Researcher: The starting design is a nanobody: QVQLQESGGGLVQAGGSLRLSCTTSGFTVNNRQLSWFRQAPGEEREFVGRIERYTDVTRYADSVKGRFTISRDNAKNTFYLQMNSLKTEDTAVYYCAAIDYYPGESYWGQGTQVTVSS

Its target is the C-terminal sensor domain of a DeoR-like transcriptional repressor from Mesorhizobium: MRHGAAEQPGAEEARAPELTVATNSPGVASALADLPLVELFVLGGRYVRDLGTCVGGDTLAAVAQLGADLYFLGSCGLDASRGVTAFDSAEAEVKRAMAGNSAGIVIVVTNDKLATAAPYRVAAPDAISHLVVDKTAPSPILADFERLGAEIHFA

Predicted complex (target, then binder):
């Protein structure tokens, strides 16, 4: 029931957005488009259906103009020795750029991605700031990431 | 040529304090994730704490939380580990590191010995 008056100019509810999101995913952009306290930057470029994201030079140029507090990264392999990896080279290129322009990295993975590696490296294992996993994730694998400095969160 | 050099290690009695310094060259200390790790004899290297790039946000391993504090001095290209309430299990070689997002570009110091006697 808390809205209506918040949409008017000059109301205190017209203050700056509480969250700014930049995404190269049209799906993420669509999911966030109607949220009133989210400022949204859509990073365009060549869309690749199998990835569900934009990649390539135009996307990289857009990423280069941004700095972020956190980069949320999913759809990746995750291994304590190989770090964060991706299966597509163009995908990995954009992920590396986003990680490099962010203060911290949050990895969000399902259990089947733990202790797996893909051909293209994205981030070093000791560069992971936060790791979000299922509460059933195996403890020995999580201990490896804790020793490397990741903070573990259960979803 | 990126270099990190630890200093300030030594022998200290349990309950005491020690400050380690990591002097850096070849990069700006503010634009890298700066971390301390340690390795006791016969054990794997383990995370101690970090300060994130561009901010003063810090994180610590549970074993040292509340006793250790990380800070940096951008003008001196140096970051620090203040160790208070030291315990014998804190005995280790302490390493500073500048962690890079790009694989293979992280840089490590040579290590400094901290020995805590009871």
């Amino acid at each position: 029931m808390r809205h209506g008056a918040a949409e008017q100019p000059g109301a205190e509810e017209a203050r700056a957005p509480e969250l700014t999101v930049a995404t190269n995913s049209p799906g993420v952009a669509s999911a966030l488009a109607d949220l009133p306290l989210v400022e949204l930057f859509v990073l365009g470029g060549r869309y690749v259906r199998d990835l569900g994201t934009c990649v390539g030079g135009d996307t990289l140029a857009a990423v280069a103009q941004l700095g972020a507090d956190l980069y949320f990264l999913g759809s990746c392999g995750l291994d304590a020795s190989r770090g964060v990896t991706a299966f597509d080279s163009a995908e990995a290129e954009v992920k590396r750029a986003m990680a490099g322009n962010s203060a911290g990295i949050v990895i969000v993975v399902t259990n089947d991605k733990l202790a797996t590696a893909a051909p293209y490296r994205v981030a070093a294992p000791d560069a992971i700031s936060h790791l979000v996993v299922d509460k059933t994730a195996p403890s020995p694998i999580l201990a490896d990431f804790e020793r490397l400095g990741a903070e573990i969160h259960f979803a | 040529q990126v270099q990190l050099q630890e200093s300030g290690g030594g022998l200290v009695q349990a309950g005491g304090s020690l400050r380690l310094s990591c002097t850096t060259s070849g990069f700006t200390v503010n634009n890298r994730q700066l971390s301390w790790f340690r390795q006791a004899p016969g054990e794997e290297r383990e995370f101690v704490g970090r300060i994130e790039r561009y901010t003063d946000v810090t994180r610590y391993a549970d074993s040292v939380k509340g006793r250790f504090t990380i800070s940096r001095d951008n003008a001196k290209n140096t970051f620090y580990l203040q160790m208070n309430s030291l315990k014998t299990e804190d005995t280790a070689v302490y390493y500073c590191a500048a962690i890079d997002y790009y694989p293979g570009e992280s840089y490590w110091g040579q290590g400094t010995q901290v020995t805590v006697s009871s």

Numbering each chain sequentially, rather than by an antibody scheme, how does the binder sit?

Modeller: All structures and outcomes here are computed, and real binding may differ. The binder's framework residues F37, E44, E46 and F47 meet target R147 to G149. In CDR2, R50 and R59 hydrogen-bond to the target backbone around G149, and R53 to target G100. CDR3 lies across target R96, G100 and the stretch from R121 to A127. This design is our first reference.

Researcher: Which way does R53->K move predicted binding?

Modeller: Neither way, so the reference stays. Lysine, also long and positive, keeps the hydrogen bond to the target's G100 backbone, while resting against S102 instead of G100.

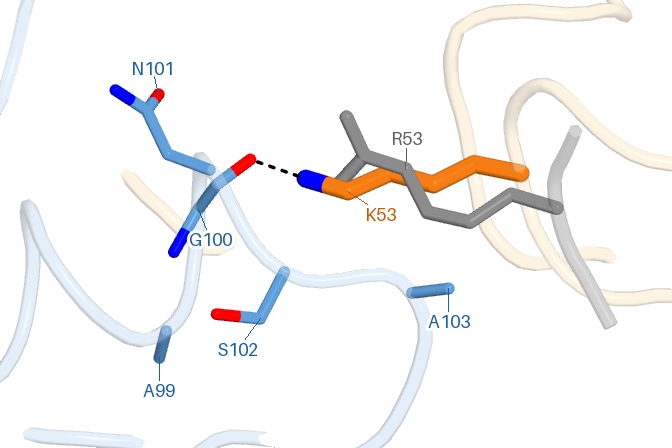
Binder R53->K beside target A99 to A103, with the old side chain gray, the new one orange and target residues blue. Each close-up shows one of several predicted models, with close polar atoms joined by dashes; only those that persist from model to model count as bonds in the text.

Researcher: Is the CDR3 mutant S106->D expected to bind more tightly?

Modeller: No, about as tightly, and it is not kept. Serine only grazes target D126. Aspartate puts a like charge nearby, perhaps offset by a new hydrogen bond from binder E52 to target S129.

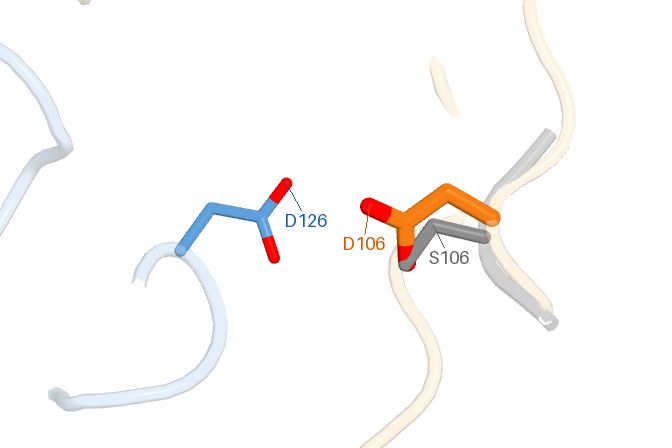
Binder S106->D beside target D126.

Researcher: Does R53->G make a weaker binder in the model?

Modeller: Yes, a weaker one. Glycine loses both the hydrogen bond and the packing at target G100, and contacts gained elsewhere apparently fail to compensate. Since lysine is tolerated, a long hydrogen-bond donor seems useful here.

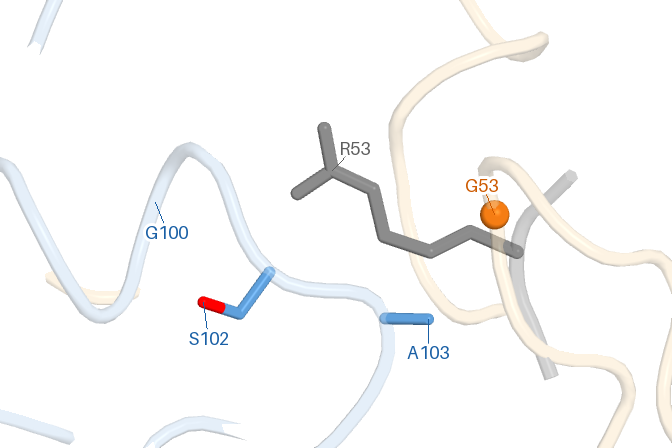
Binder R53->G with target G100, S102 and A103.

Researcher: Is G104->A, in CDR3, predicted to bind more tightly or more loosely?

Modeller: More tightly, and it becomes the reference. Glycine has no lasting contact, whereas alanine nestles against the target strand at R121, V122 and A123. Its methyl group probably fills a little space and may steady the loop. Binder Q33 and F37 also gain contacts with target D126.

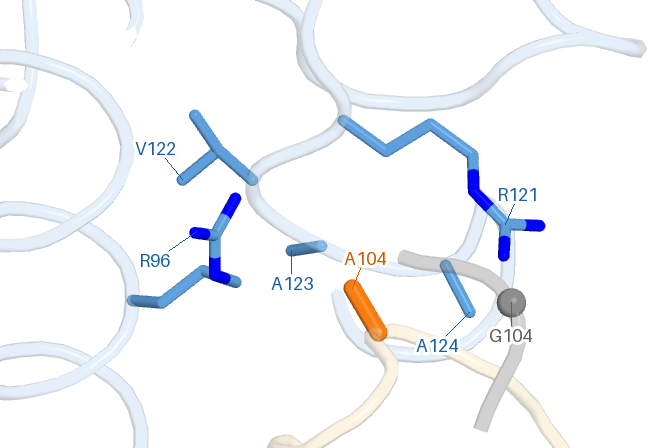
Binder G104->A near target R96 and R121 to A124, with the old binder laid onto the new pose.

Researcher: Suppose I claim that I99->K with P103->D, both in CDR3, makes a better predicted binder. Do you agree?

Modeller: I disagree; it is far worse. Isoleucine lies against target D126 and A127; lysine keeps only A127 and hydrogen-bonds to the target's A99 backbone. Proline has no stable contact in this reference, and aspartate merely brushes target R96. Burying a charge or losing proline's rigidity could be costly, but the pair doesn't separate them.

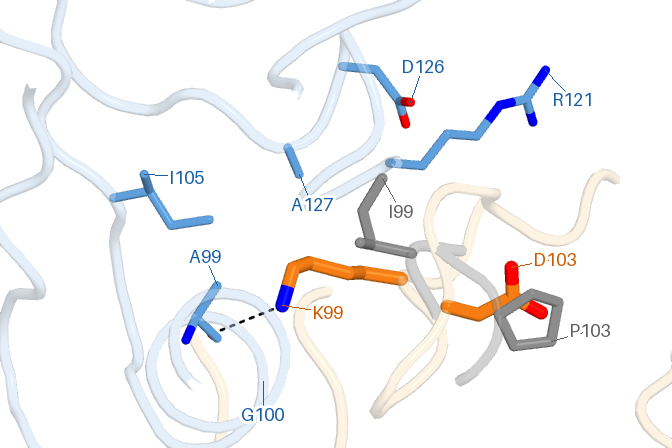
Binder I99->K and P103->D among target A99, G100, I105, R121, D126 and A127.

Researcher: In which direction do R59->T and Y101->K together shift modelled binding?

Modeller: Downward. In CDR2, threonine still touches target E151 but loses arginine's salt bridge to it and its hydrogen bonds to the G149 and A150 backbone. In CDR3, lysine keeps tyrosine's contact with target A99, trading G100 for I105 and a hydrogen bond to S102. Either substitution could be responsible.

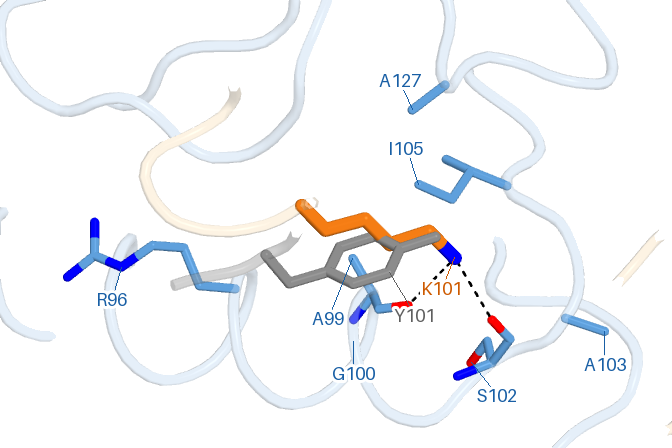
Binder Y101->K among target R96, A99, G100, S102 and I105.

Researcher: Does I99->L give tighter predicted binding than the reference?

Modeller: No, looser. Leucine keeps target A127 but loses D126, as do binder Q33 and F37. Leucine and isoleucine are the same size, so the position of the branch probably matters.

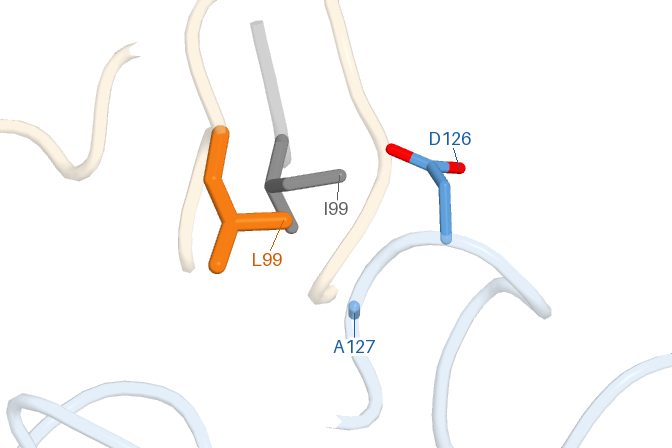
Binder I99->L beside target D126 and A127.

Researcher: Is E52->Y, in CDR2, expected to weaken binding?

Modeller: No, it is about equivalent, and E52 stays. Both side chains only skim target A103, G104 and S129, which may be why exchanging a charge for a ring matters little.

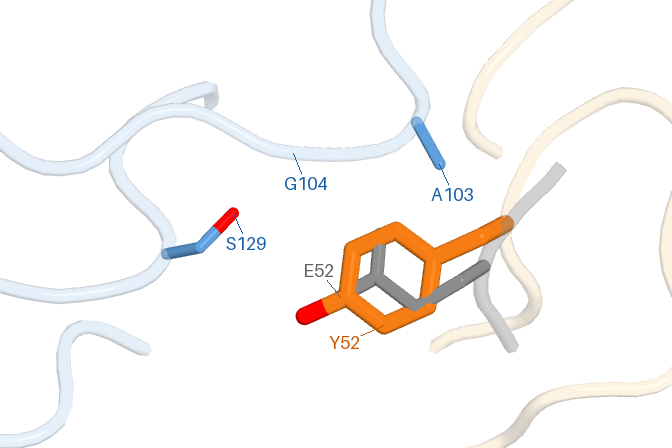
Binder E52->Y near target A103, G104 and S129.

Researcher: Does A104->E tighten or loosen computed binding?

Modeller: Neither, so alanine stays. Glutamate gives up the packing along target R121 to A123 for a salt bridge with R121. With contacts also shifting elsewhere, the trade appears even.

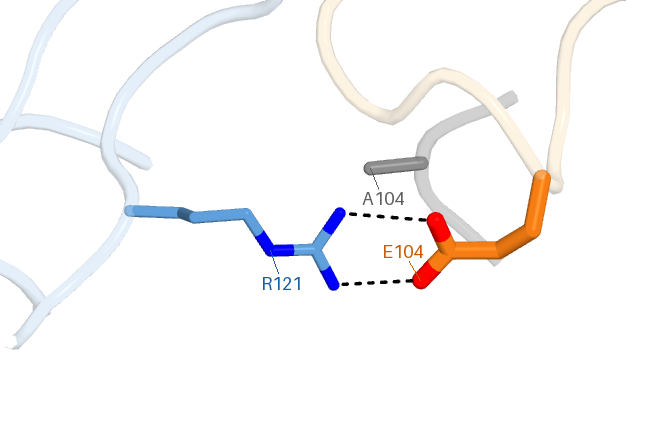
Binder A104->E beside target R121, with the old binder laid onto the new pose.

Researcher: Would you agree that R59->I is a better binder in the model?

Modeller: No, it is about equal, and is not carried forward. Isoleucine loses all of arginine's contacts with target G149, A150 and E151, so that salt bridge seems dispensable. This points toward Y101->K as the liability in the earlier pair, though threonine is not tested alone.

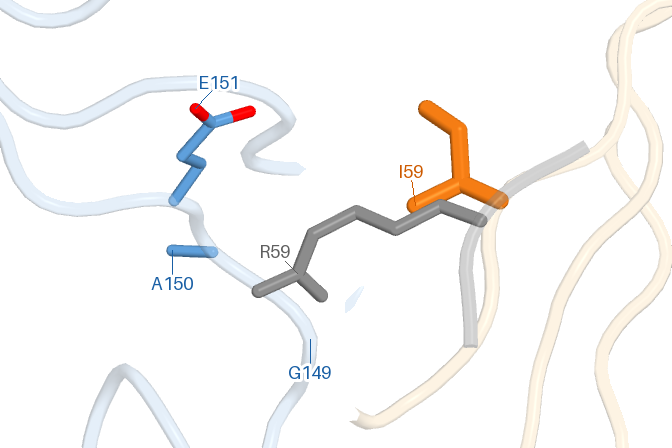
Binder R59->I with target G149, A150 and E151.

Researcher: Where does I99->V take predicted binding?

Modeller: Upward, and this mutant becomes the reference. Valine keeps the packing against target D126 and A127, while binder R50 gains a hydrogen bond to the target's L148 backbone. Valine branches at the beta carbon like isoleucine but is smaller, which may suit a tight space.

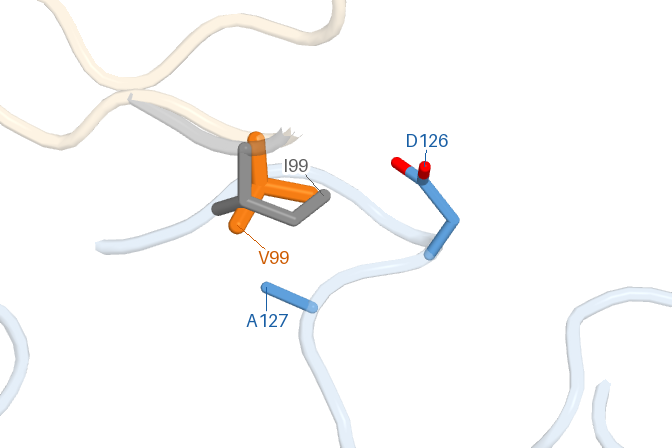
Binder I99->V beside target D126 and A127.

Researcher: Is V99->M modelled to bind more tightly than that?

Modeller: No, far less tightly. Methionine touches the same target residues, but binder Q33 loses its hydrogen bond to target D126, and binder R50 those to target I128 and L148. The longer side chain plausibly disturbs its neighbours.

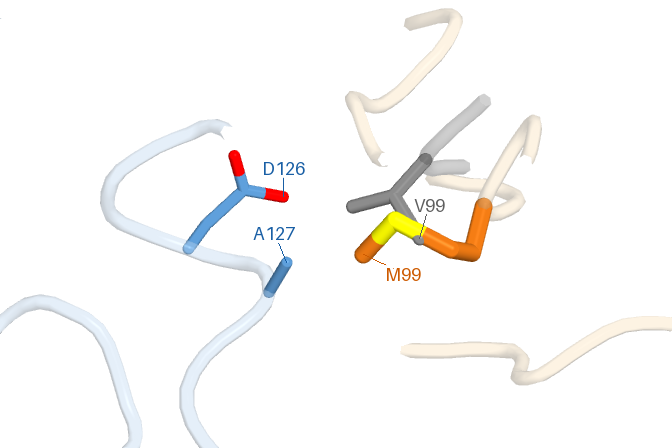
Binder V99->M beside target D126 and A127.

Researcher: Do N31->D and E105->T together weaken predicted binding?

Modeller: They strengthen it, in fact, and both enter the reference. Position 31, in CDR1, has no settled contact before or after. In CDR3, threonine gives up glutamate's salt bridge with target R121 and just grazes A124. Binder F37, E52 and Y101 gain packing against target D126, A103 and R96 respectively. The benefit may be indirect, and neither substitution can take sole credit.

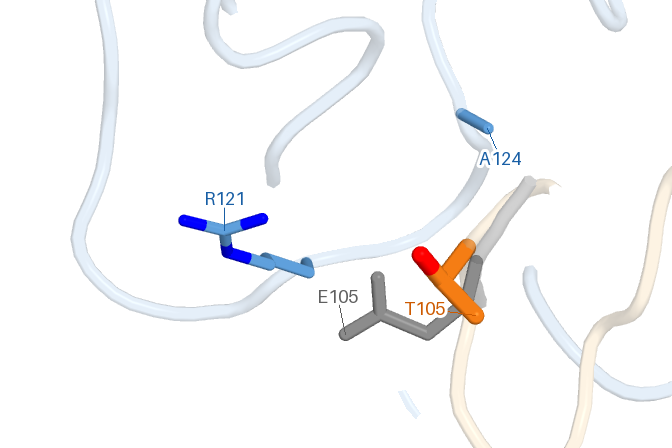
Binder E105->T near target R121 and A124.

Researcher: With Y101->H and T105->L, is binding expected to be tighter or looser?

Modeller: Looser. Histidine keeps target A99 and G100 but lacks tyrosine's reach to R96 and A123. Leucine leans on target R121 rather than brushing A124. The smaller ring may be costly, but so may losing threonine.

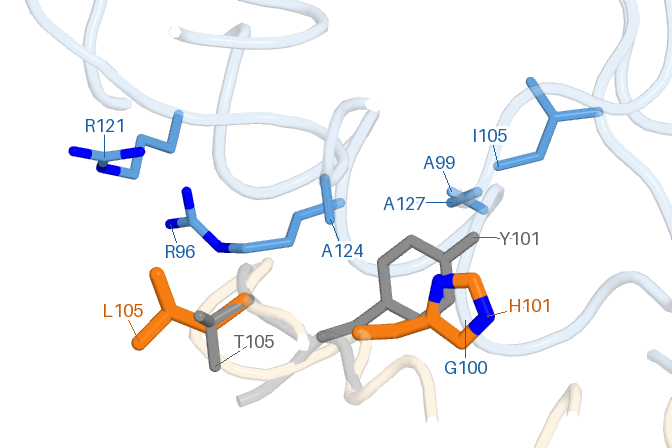
Binder Y101->H and T105->L among target R96, A99, G100, R121 and A124.

Researcher: Take the claim that T105->S improves modelled binding. Agree or disagree?

Modeller: Disagree; it is worse. Both residues scarcely meet target A124, so their own contacts don't explain it. Binder F37, E52 and Y101 lose their recently gained packing, suggesting that threonine's methyl group helps shape the loop.

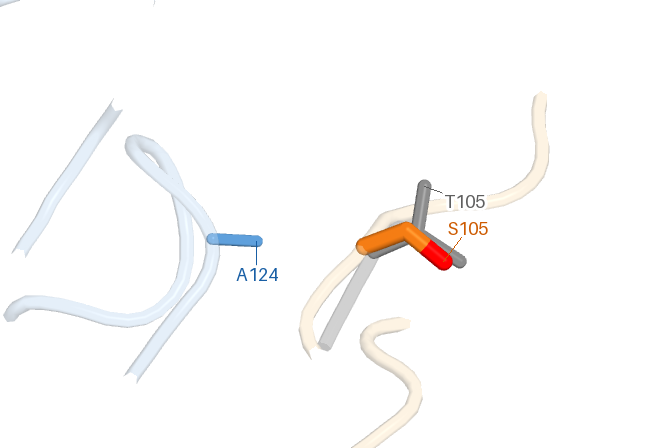
Binder T105->S beside target A124.

Researcher: Which way does predicted binding go with R59->N and Y102->F?

Modeller: It holds about level, and the reference stands. Asparagine loses the hydrogen bond to target G149 and the salt bridge with E151, which it now hardly reaches. In CDR3, phenylalanine keeps tyrosine's contact with target R96 and adds A97. Binder R59 again looks replaceable.

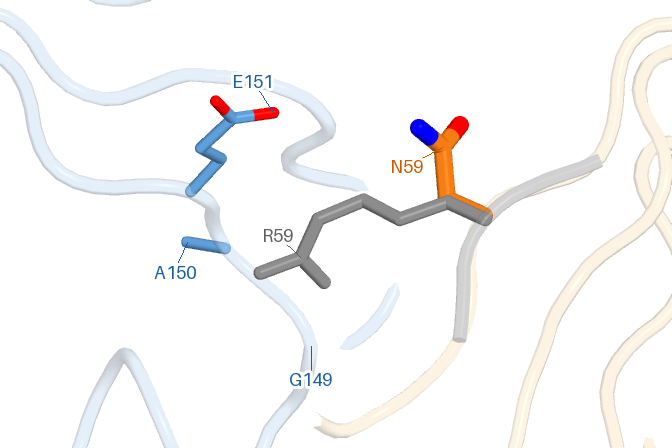
Binder R59->N with target G149, A150 and E151.

Researcher: Is Y102->F alone computed to bind more tightly?

Modeller: No, about as tightly, so tyrosine stays. Here phenylalanine makes no consistent contact, and binder A104 takes up packing against target R96 while losing A123. The hydroxyl seems to contribute little.

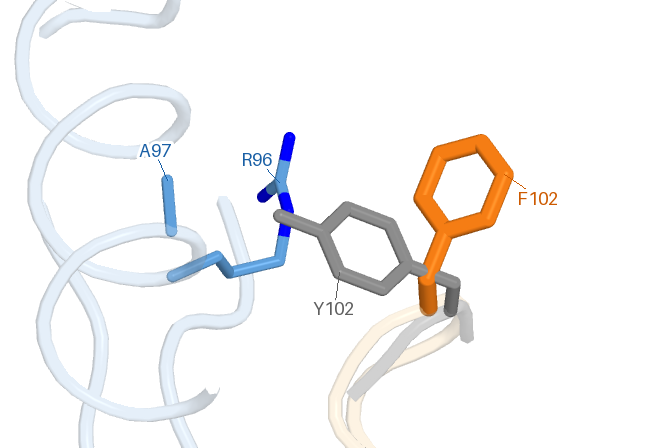
Binder Y102->F near target R96 and A97.

Researcher: Which design is best overall?

Modeller: The one carrying N31->D, I99->V, G104->A and E105->T. It is predicted to bind far better than the start, with a confidently modelled interface: QVQLQESGGGLVQAGGSLRLSCTTSGFTVNDRQLSWFRQAPGEEREFVGRIERYTDVTRYADSVKGRFTISRDNAKNTFYLQMNSLKTEDTAVYYCAAVDYYPATSYWGQGTQVTVSS

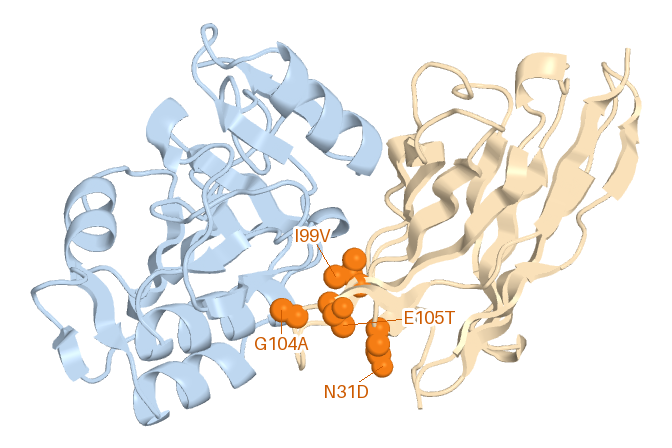
The whole final complex, target pale blue and binder pale orange, with side chains that differ from the start as orange spheres.

Researcher: What does this target want from a binder?

Modeller: The predictions favor a compact, closely fitting CDR3. That means small, beta-branched valine at binder 99 against target D126 and A127, alanine over glycine at 104 along target R121 to A123, and threonine over serine at 105. Glutamate serves about as well as alanine at 104. Tyrosine at 101 looks worth keeping against the target helix, though it is only replaced in paired substitutions.

Outside CDR3, they favor arginine or lysine at binder 53, reaching the target's G100 backbone. Binder F37, E44, F47 and R50 cover target R147 to G149, but their importance is untested. Binder positions 52, 59, 102 and 106 tolerate the substitutions tried. The predictions argue against glycine at 53, against leucine, methionine and probably lysine at 99, and against assuming that an extra salt bridge means tighter binding.